Side-chain replacements in a minibinder against a DUF7344 domain-containing protein

The target is a DUF7344 domain-containing protein.

Target sequence: MVGTSTEFSTVLELCQDRHRRIVLAALAGEERSLTVRDLEHTIVKYNHHAPPEAVSEDESTRIRISLHHVHLPKLADLSLVDYDRERGLVEPTSRFDRLQPQLSAIIDADPGLDAPLVL

Starting binder: SEDEDELTFLLLLVAIDNDNDEGAEKALAELTTDEAYEFLYVIKEMVPKKMEKKAERVVDEFLARQ

Co-folded model of the target and the binder:
Amino acid sequence: MVGTSTEFSTVLELCQDRHRRIVLAALAGEERSLTVRDLEHTIVKYNHHAPPEAVSEDESTRIRISLHHVHLPKLADLSLVDYDRERGLVEPTSRFDRLQPQLSAIIDADPGLDAPLVL
Amino acid sequence: SEDEDELTFLLLLVAIDNDNDEGAEKALAELTTDEAYEFLYVIKEMVPKKMEKKAERVVDEFLARQ
Repeated sequence: MVGTSTEFSTVLELCQDRHRRIVLAALAGEERSLTVRDLEHTIVKYNHHAPPEAVSEDESTRIRISLHHVHLPKLADLSLVDYDRERGLVEPTSRFDRLQPQLSAIIDADPGLDAPLVL
Repeated sequence: SEDEDELTFLLLLVAIDNDNDEGAEKALAELTTDEAYEFLYVIKEMVPKKMEKKAERVVDEFLARQ
């Protein structure tokens, strides 16, 4: 039987959602705080392969709602980020840094995260 | 090793979520039949039912081609 360590279970739960994988990739690429708007734009870039203005306002709103109410609270509950909801600021924690080698292996192998640069 | 199997399970799950048939096949080729069924057992508590059913189909179709 393959081992089911706590860290493996955590990474498996996090990585089953495509938008959350994009958020994790953005945090792994930065060593400082990101805003919720930064994360929304990153999801648009990787998931839609388009600049933010090319996505409908309804879709932008759905992404922003999911970040505020689903993804960032889940990451904060797992102590992977410090999420300042009022300022819309997100910063990876030391636990995120410890999981980063496993997360990086998944991110590097996920072809959906190789979005073209759109300026 | 167990660490390599854990990574293979994660890569398989991501490939399934992305509808990446080539990635799923590469990951499944690294697993024994028993390990492929263990993957399904492990994820059932972690993923939505829709994802679980999708994973079952991918595993079953791969094993049928063996």

All structures and binding outcomes described here are computed predictions, not measurements.

1. Problem: What happens when the starting binder receives L13Y in helix 1 and Y41D in helix 3? Solution: Predicted affinity is higher, and this variant becomes the incumbent, the design that following trials build on. Y13 lies against target L12 and Q16, as the leucine did, while position 41 has no lasting contact either way. Elsewhere, binder E6 gains a hydrogen bond to target S5, binder L7 and V14 reach target A105 and C15 respectively, and binder E38 leaves target M1. The broader ring may seat helix 1 better, but neither replacement is tested alone.

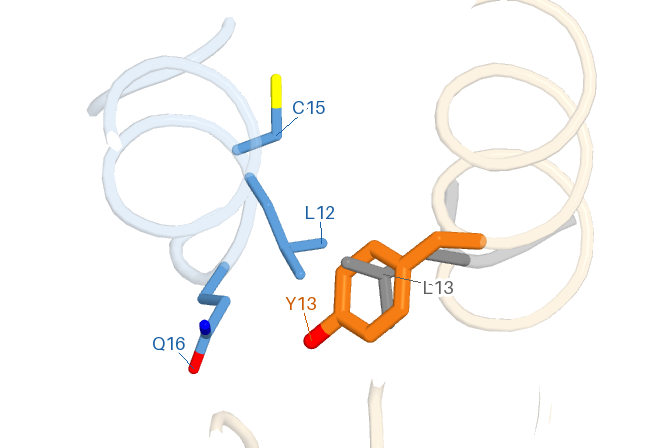
Binder L13Y, with the old side chain gray, the new one orange, and target L12, C15 and Q16 blue. Throughout, dashed lines are the polar contacts of just the one model drawn; some don't hold up in repeat predictions, and the text doesn't count them.

2. Problem: How does the incumbent respond to E6I and N18R, both in helix 1? Solution: Predicted affinity is far lower, so both are dropped. In the incumbent, E6 bonds to target S5 and rests against F8, while binder N18 hydrogen-bonds to target R18, R21 and D110. The variant cannot be placed reliably. Isoleucine lacks a hydrogen-bonding side chain, and arginine could repel the target's arginines, so either may contribute.

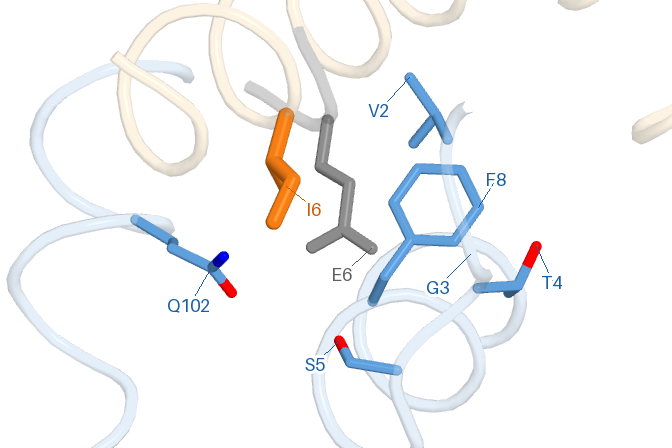
E6I overlaid on the incumbent's pose, near target S5 and F8.

3. Problem: What does D5V do in helix 1? Solution: It is predicted to be tolerated, with affinity about the same, and the incumbent stays. Aspartate and valine both touch target V2, which suggests that this contact does not need a charge.

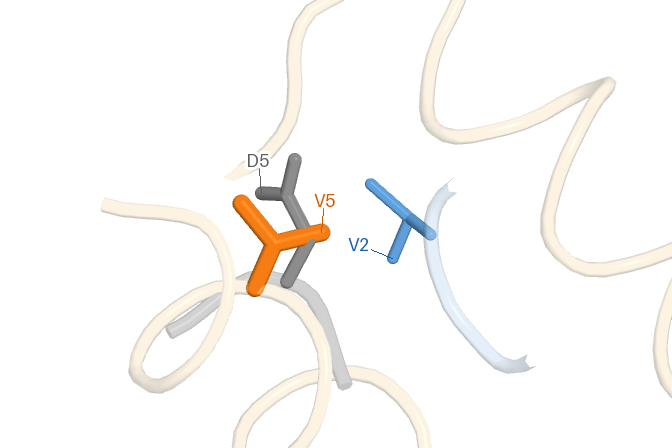
D5V beside target V2.

4. Problem: What follows from D3F, near the start of helix 1? Solution: The replacement is predicted to be damaging and is discarded. Neither aspartate nor phenylalanine consistently touches the target, so the contacts do not explain the loss.

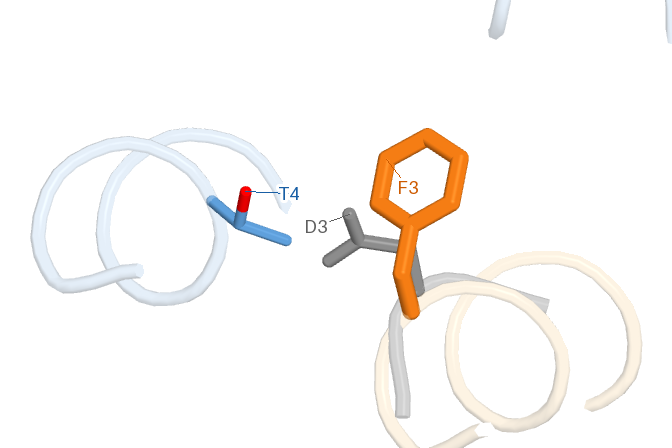
D3F shown with target T4.

5. Problem: How does D5F fare in the same helix? Solution: Predicted affinity is lower, and D5 stays. The contact with target V2 disappears. Farther along, binder V14 loses target C15 and R21, and binder N18 loses its hydrogen bond to that arginine. Since valine is tolerated here, the ring's bulk is a likelier cause than the missing charge.

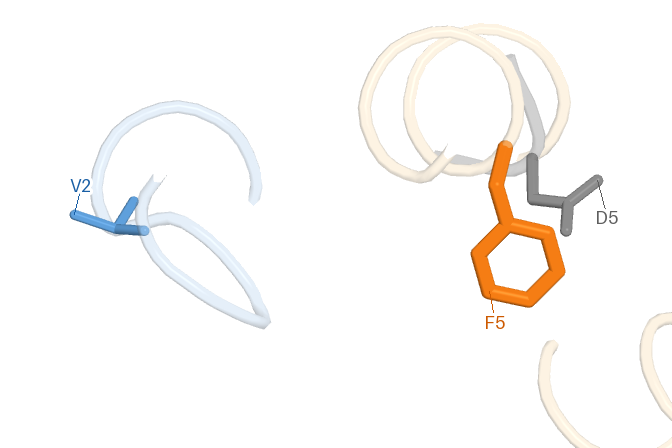
D5F shown with target V2.

6. Problem: What is the effect of E38W in helix 3? Solution: It is predicted to be damaging and is not kept. The glutamate lies against target V2 and hydrogen-bonds to its backbone, whereas tryptophan only grazes target V2, G3 and T4. This loop seems to offer a large ring too little surface to repay the lost bond.

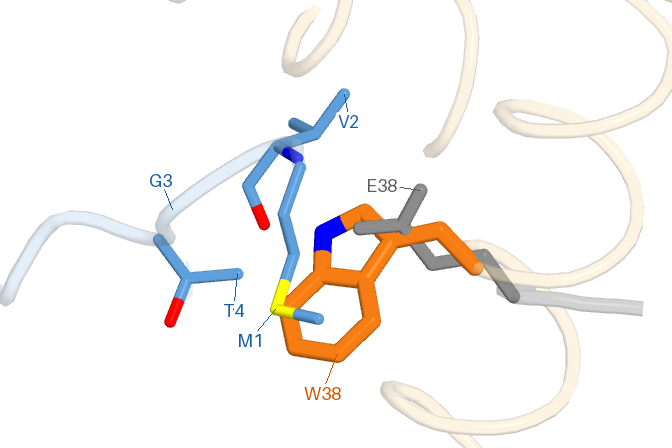
E38W with target M1, V2, G3 and T4.

7. Problem: What if helix 1 takes E2Y and E6G together? Solution: Predicted affinity is much lower, and the incumbent stands. Binder E2 ordinarily touches target V2, and binder E6 engages target S5 and F8, but the variant has no dependable placement. Glycine removes the side chain at position 6 and may loosen the helix, although the tyrosine's share is unknown.

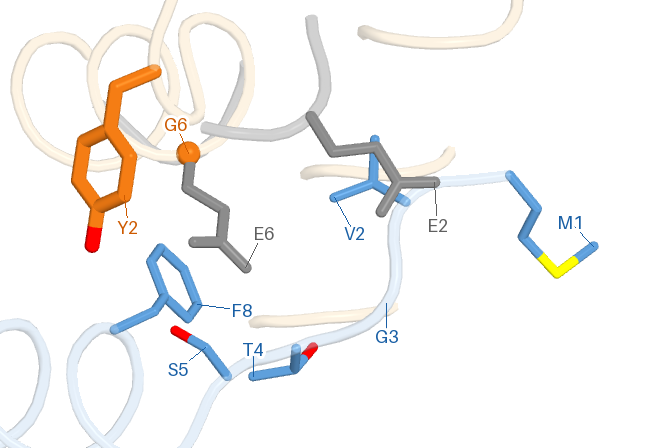
E2Y and E6G overlaid on the incumbent's pose, near target V2, S5 and F8.

8. Problem: How do L7R and L10A, both in helix 1, affect the design? Solution: The pair is predicted to be severely damaging and is dropped. In the incumbent, L7 meets target A105, and L10 nestles among target F8, V11, L12 and I106. The variant's position is uncertain. Alanine would probably leave that hydrophobic patch underfilled, but the added arginine could also matter.

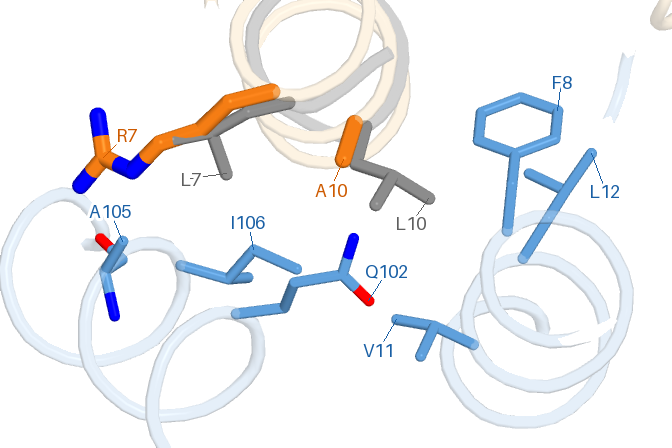
L10A and L7R overlaid on the incumbent's pose, with target F8, V11, L12, A105 and I106.

9. Problem: What comes of V14I in helix 1 with V42M in helix 3? Solution: Predicted affinity is far lower, so both valines remain. V14 fits against target C15, R21 and I106, and V42 against target F8. No convincing complex emerges with the replacements. Both are hydrophobic but larger than valine, which suggests crowding at one site or both.

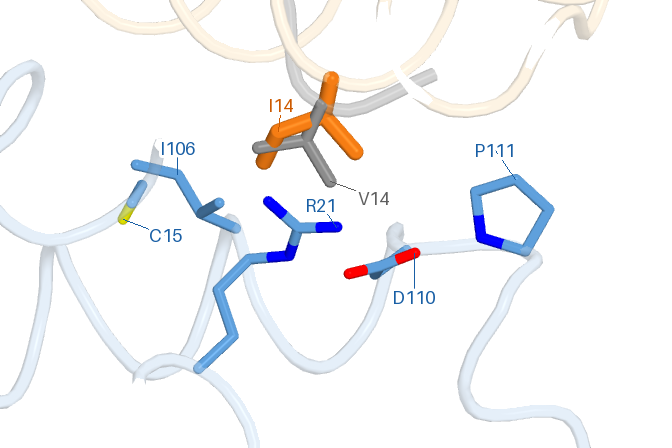
V14I among target C15, R21, I106 and D110.

10. Problem: Does shortening a helix 1 side chain, through E6D, make a difference? Solution: Predicted affinity is lower, and E6 is retained. Aspartate still touches target F8 and adds T4, but loses the hydrogen bond to target S5. Binder D5 and E38 also let go of target V2. With the charge unchanged, glutamate's extra reach appears to be what counts.

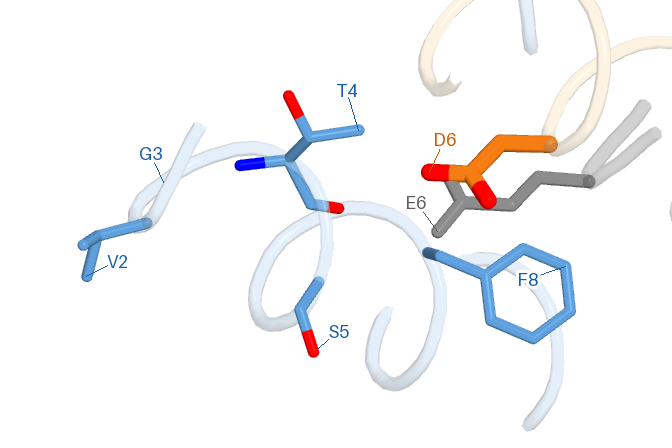
E6D with target V2, T4, S5 and F8.

11. Problem: What happens when E6D is combined with D17H, farther along helix 1? Solution: The combination is predicted to be strongly damaging and is set aside. The variant cannot be positioned with confidence. Beyond the shortening at position 6, histidine cannot reproduce the salt bridge between binder D17 and target R21. Because E6D alone costs less, D17H probably adds to the damage.

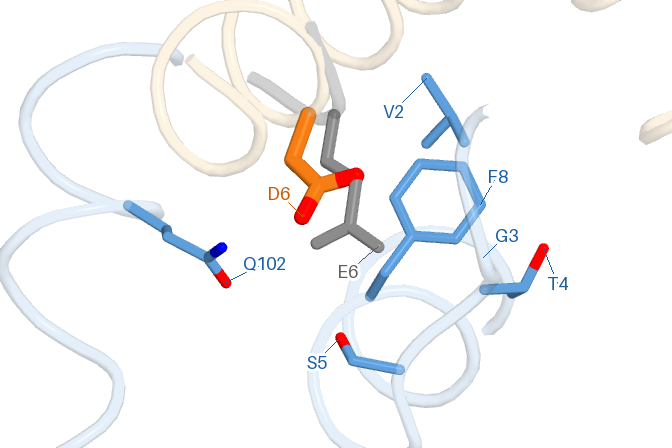
E6D overlaid on the incumbent's pose, near target T4, S5 and F8.

12. Problem: How does V14Q in helix 1 compare with the incumbent? Solution: Its predicted affinity is much lower, so V14 stays. Valine sits against target C15, R21 and I106, while the glutamine variant finds no reliable arrangement. A longer, polar side chain seems ill suited to this space, and a preference for something compact would also fit trial 9.

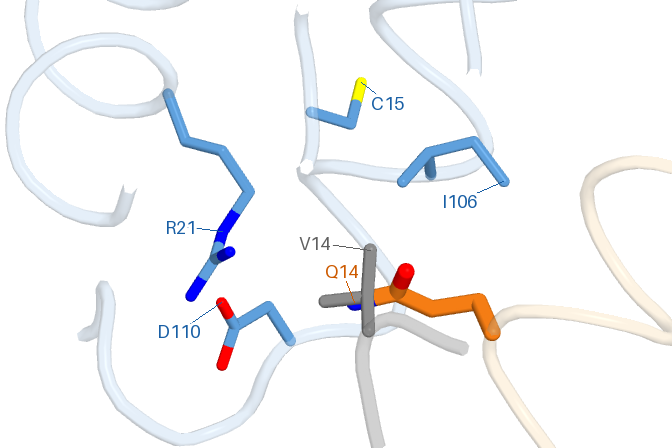
V14Q among target C15, R21, I106 and D110.

13. Problem: What results from F9Y in helix 1 and N20D in the following loop? Solution: The pair is predicted to be advantageous and enters the incumbent. Position 9 still meets target F8, and position 20 still meets target P111. Binder V42 gains target T4, while binder D5 loses target V2. Both replacements roughly preserve shape, one adding a hydroxyl and the other a charge, and the contacts do not reveal which helps.

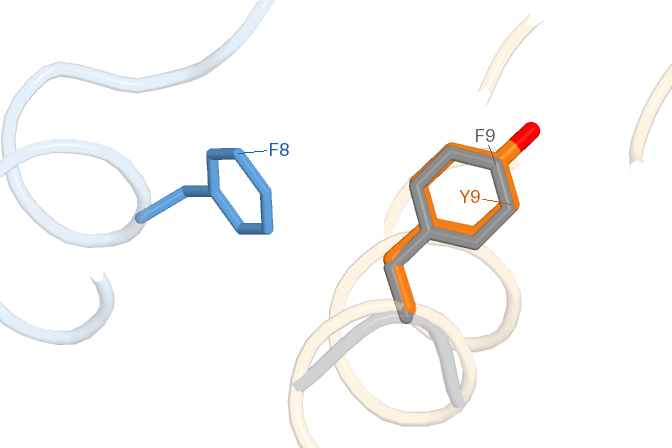
F9Y beside target F8.

14. Problem: What does P48S do in the loop after helix 3? Solution: Predicted affinity is lower, and the proline is kept. Proline only brushes target Q16, and serine makes no persistent contact. So small a difference explains little, though proline's rigidity may help hold the loop in shape.

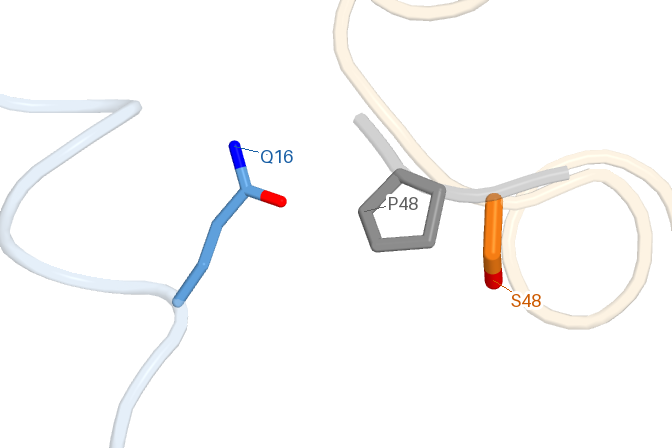
P48S shown with target Q16.

15. Problem: How does the design fare with L11R in the middle of helix 1? Solution: Predicted affinity is far higher, and R11 is carried forward. Leucine touches target I106, whereas arginine lies along target A105 and A109. Binder L7 gains target P101 and Q102, and binder L10 also reaches Q102, although binder V14 loses target C15. No salt bridge appears for R11. Its long stem may cover the small alanines while its charged tip stays in water, letting helix 1 settle against this target helix.

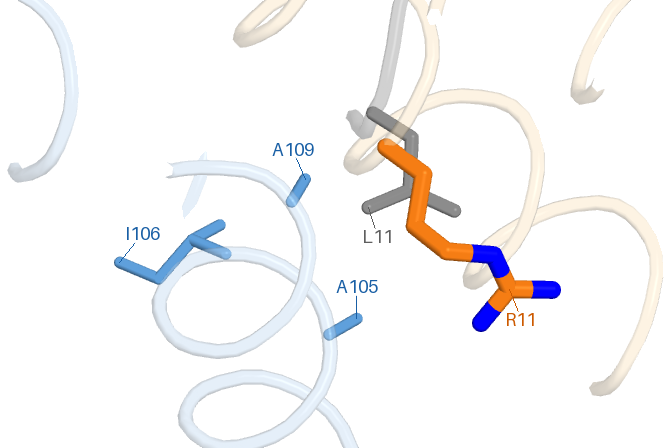
L11R with target A105, I106 and A109.

16. Problem: What is the result of Y9F with D17G, both in helix 1? Solution: They are predicted to be highly damaging, and neither is adopted. F9 keeps the contact with target F8. D17 forms salt bridges with target R18 and R21 and a backbone hydrogen bond with R18, whereas glycine merely skims target A109. The binder shifts: its E6 loses the bonds to target S5, and its Y13 and I43 move onto target F8. The lost salt bridges are the likelier cause, since earlier incumbents carry F9, but D17G is not tested alone.

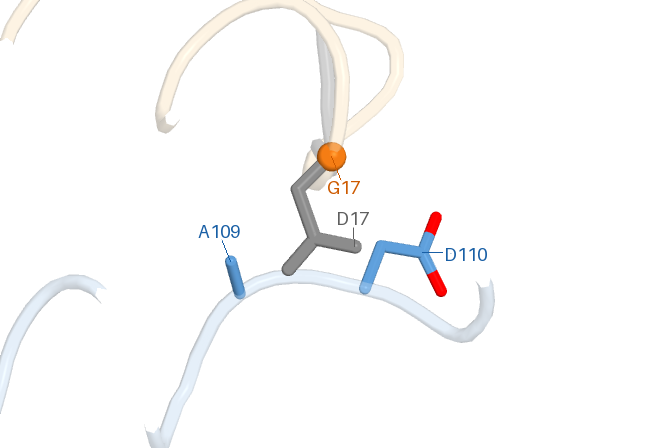
D17G with target A109 and D110, the incumbent binder overlaid on the variant's pose.

The best design overall comes from trial 15. It carries F9Y, L11R, L13Y, N20D and Y41D, its modelled interface is confident, and its predicted affinity is far higher than the starting binder's.

Final binder: SEDEDELTYLRLYVAIDNDDDEGAEKALAELTTDEAYEFLDVIKEMVPKKMEKKAERVVDEFLARQ

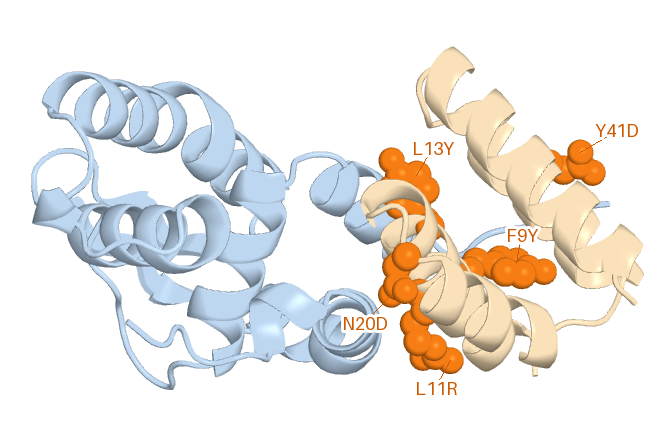
The final complex, with the target pale blue, the binder pale orange, and side chains that differ from the start as orange spheres.

Against this target, the predictions favor a binder whose helix 1 presents a hydrophobic middle between polar anchors. In the middle, L10 fills the patch around target F8, V11, L12 and I106, compact V14 sits by target I106, and the rings of Y9 and Y13 cover target F8 and L12. Arginine at position 11, lying along target A105 and A109, gives the only predicted gain traceable to a single replacement.

At one end, the favored anchor is a glutamate at position 6, long enough to bond with target S5. At the other, acidic D17 pairs with target R18 and R21, and polar N18 bonds to target R21 and D110. Binder E38, V42, I43, M46 and V47 add a second strip of contact along the target from V2 to Q16.

The predictions disfavor shortening binder E6, glutamine at position 14, serine in place of P48, and bulky aromatics at positions 3, 5 and 38. With less certainty, because the evidence comes from paired replacements, they also argue against shrinking L10, enlarging V42, removing the acid at position 17 and placing a positive charge at position 18.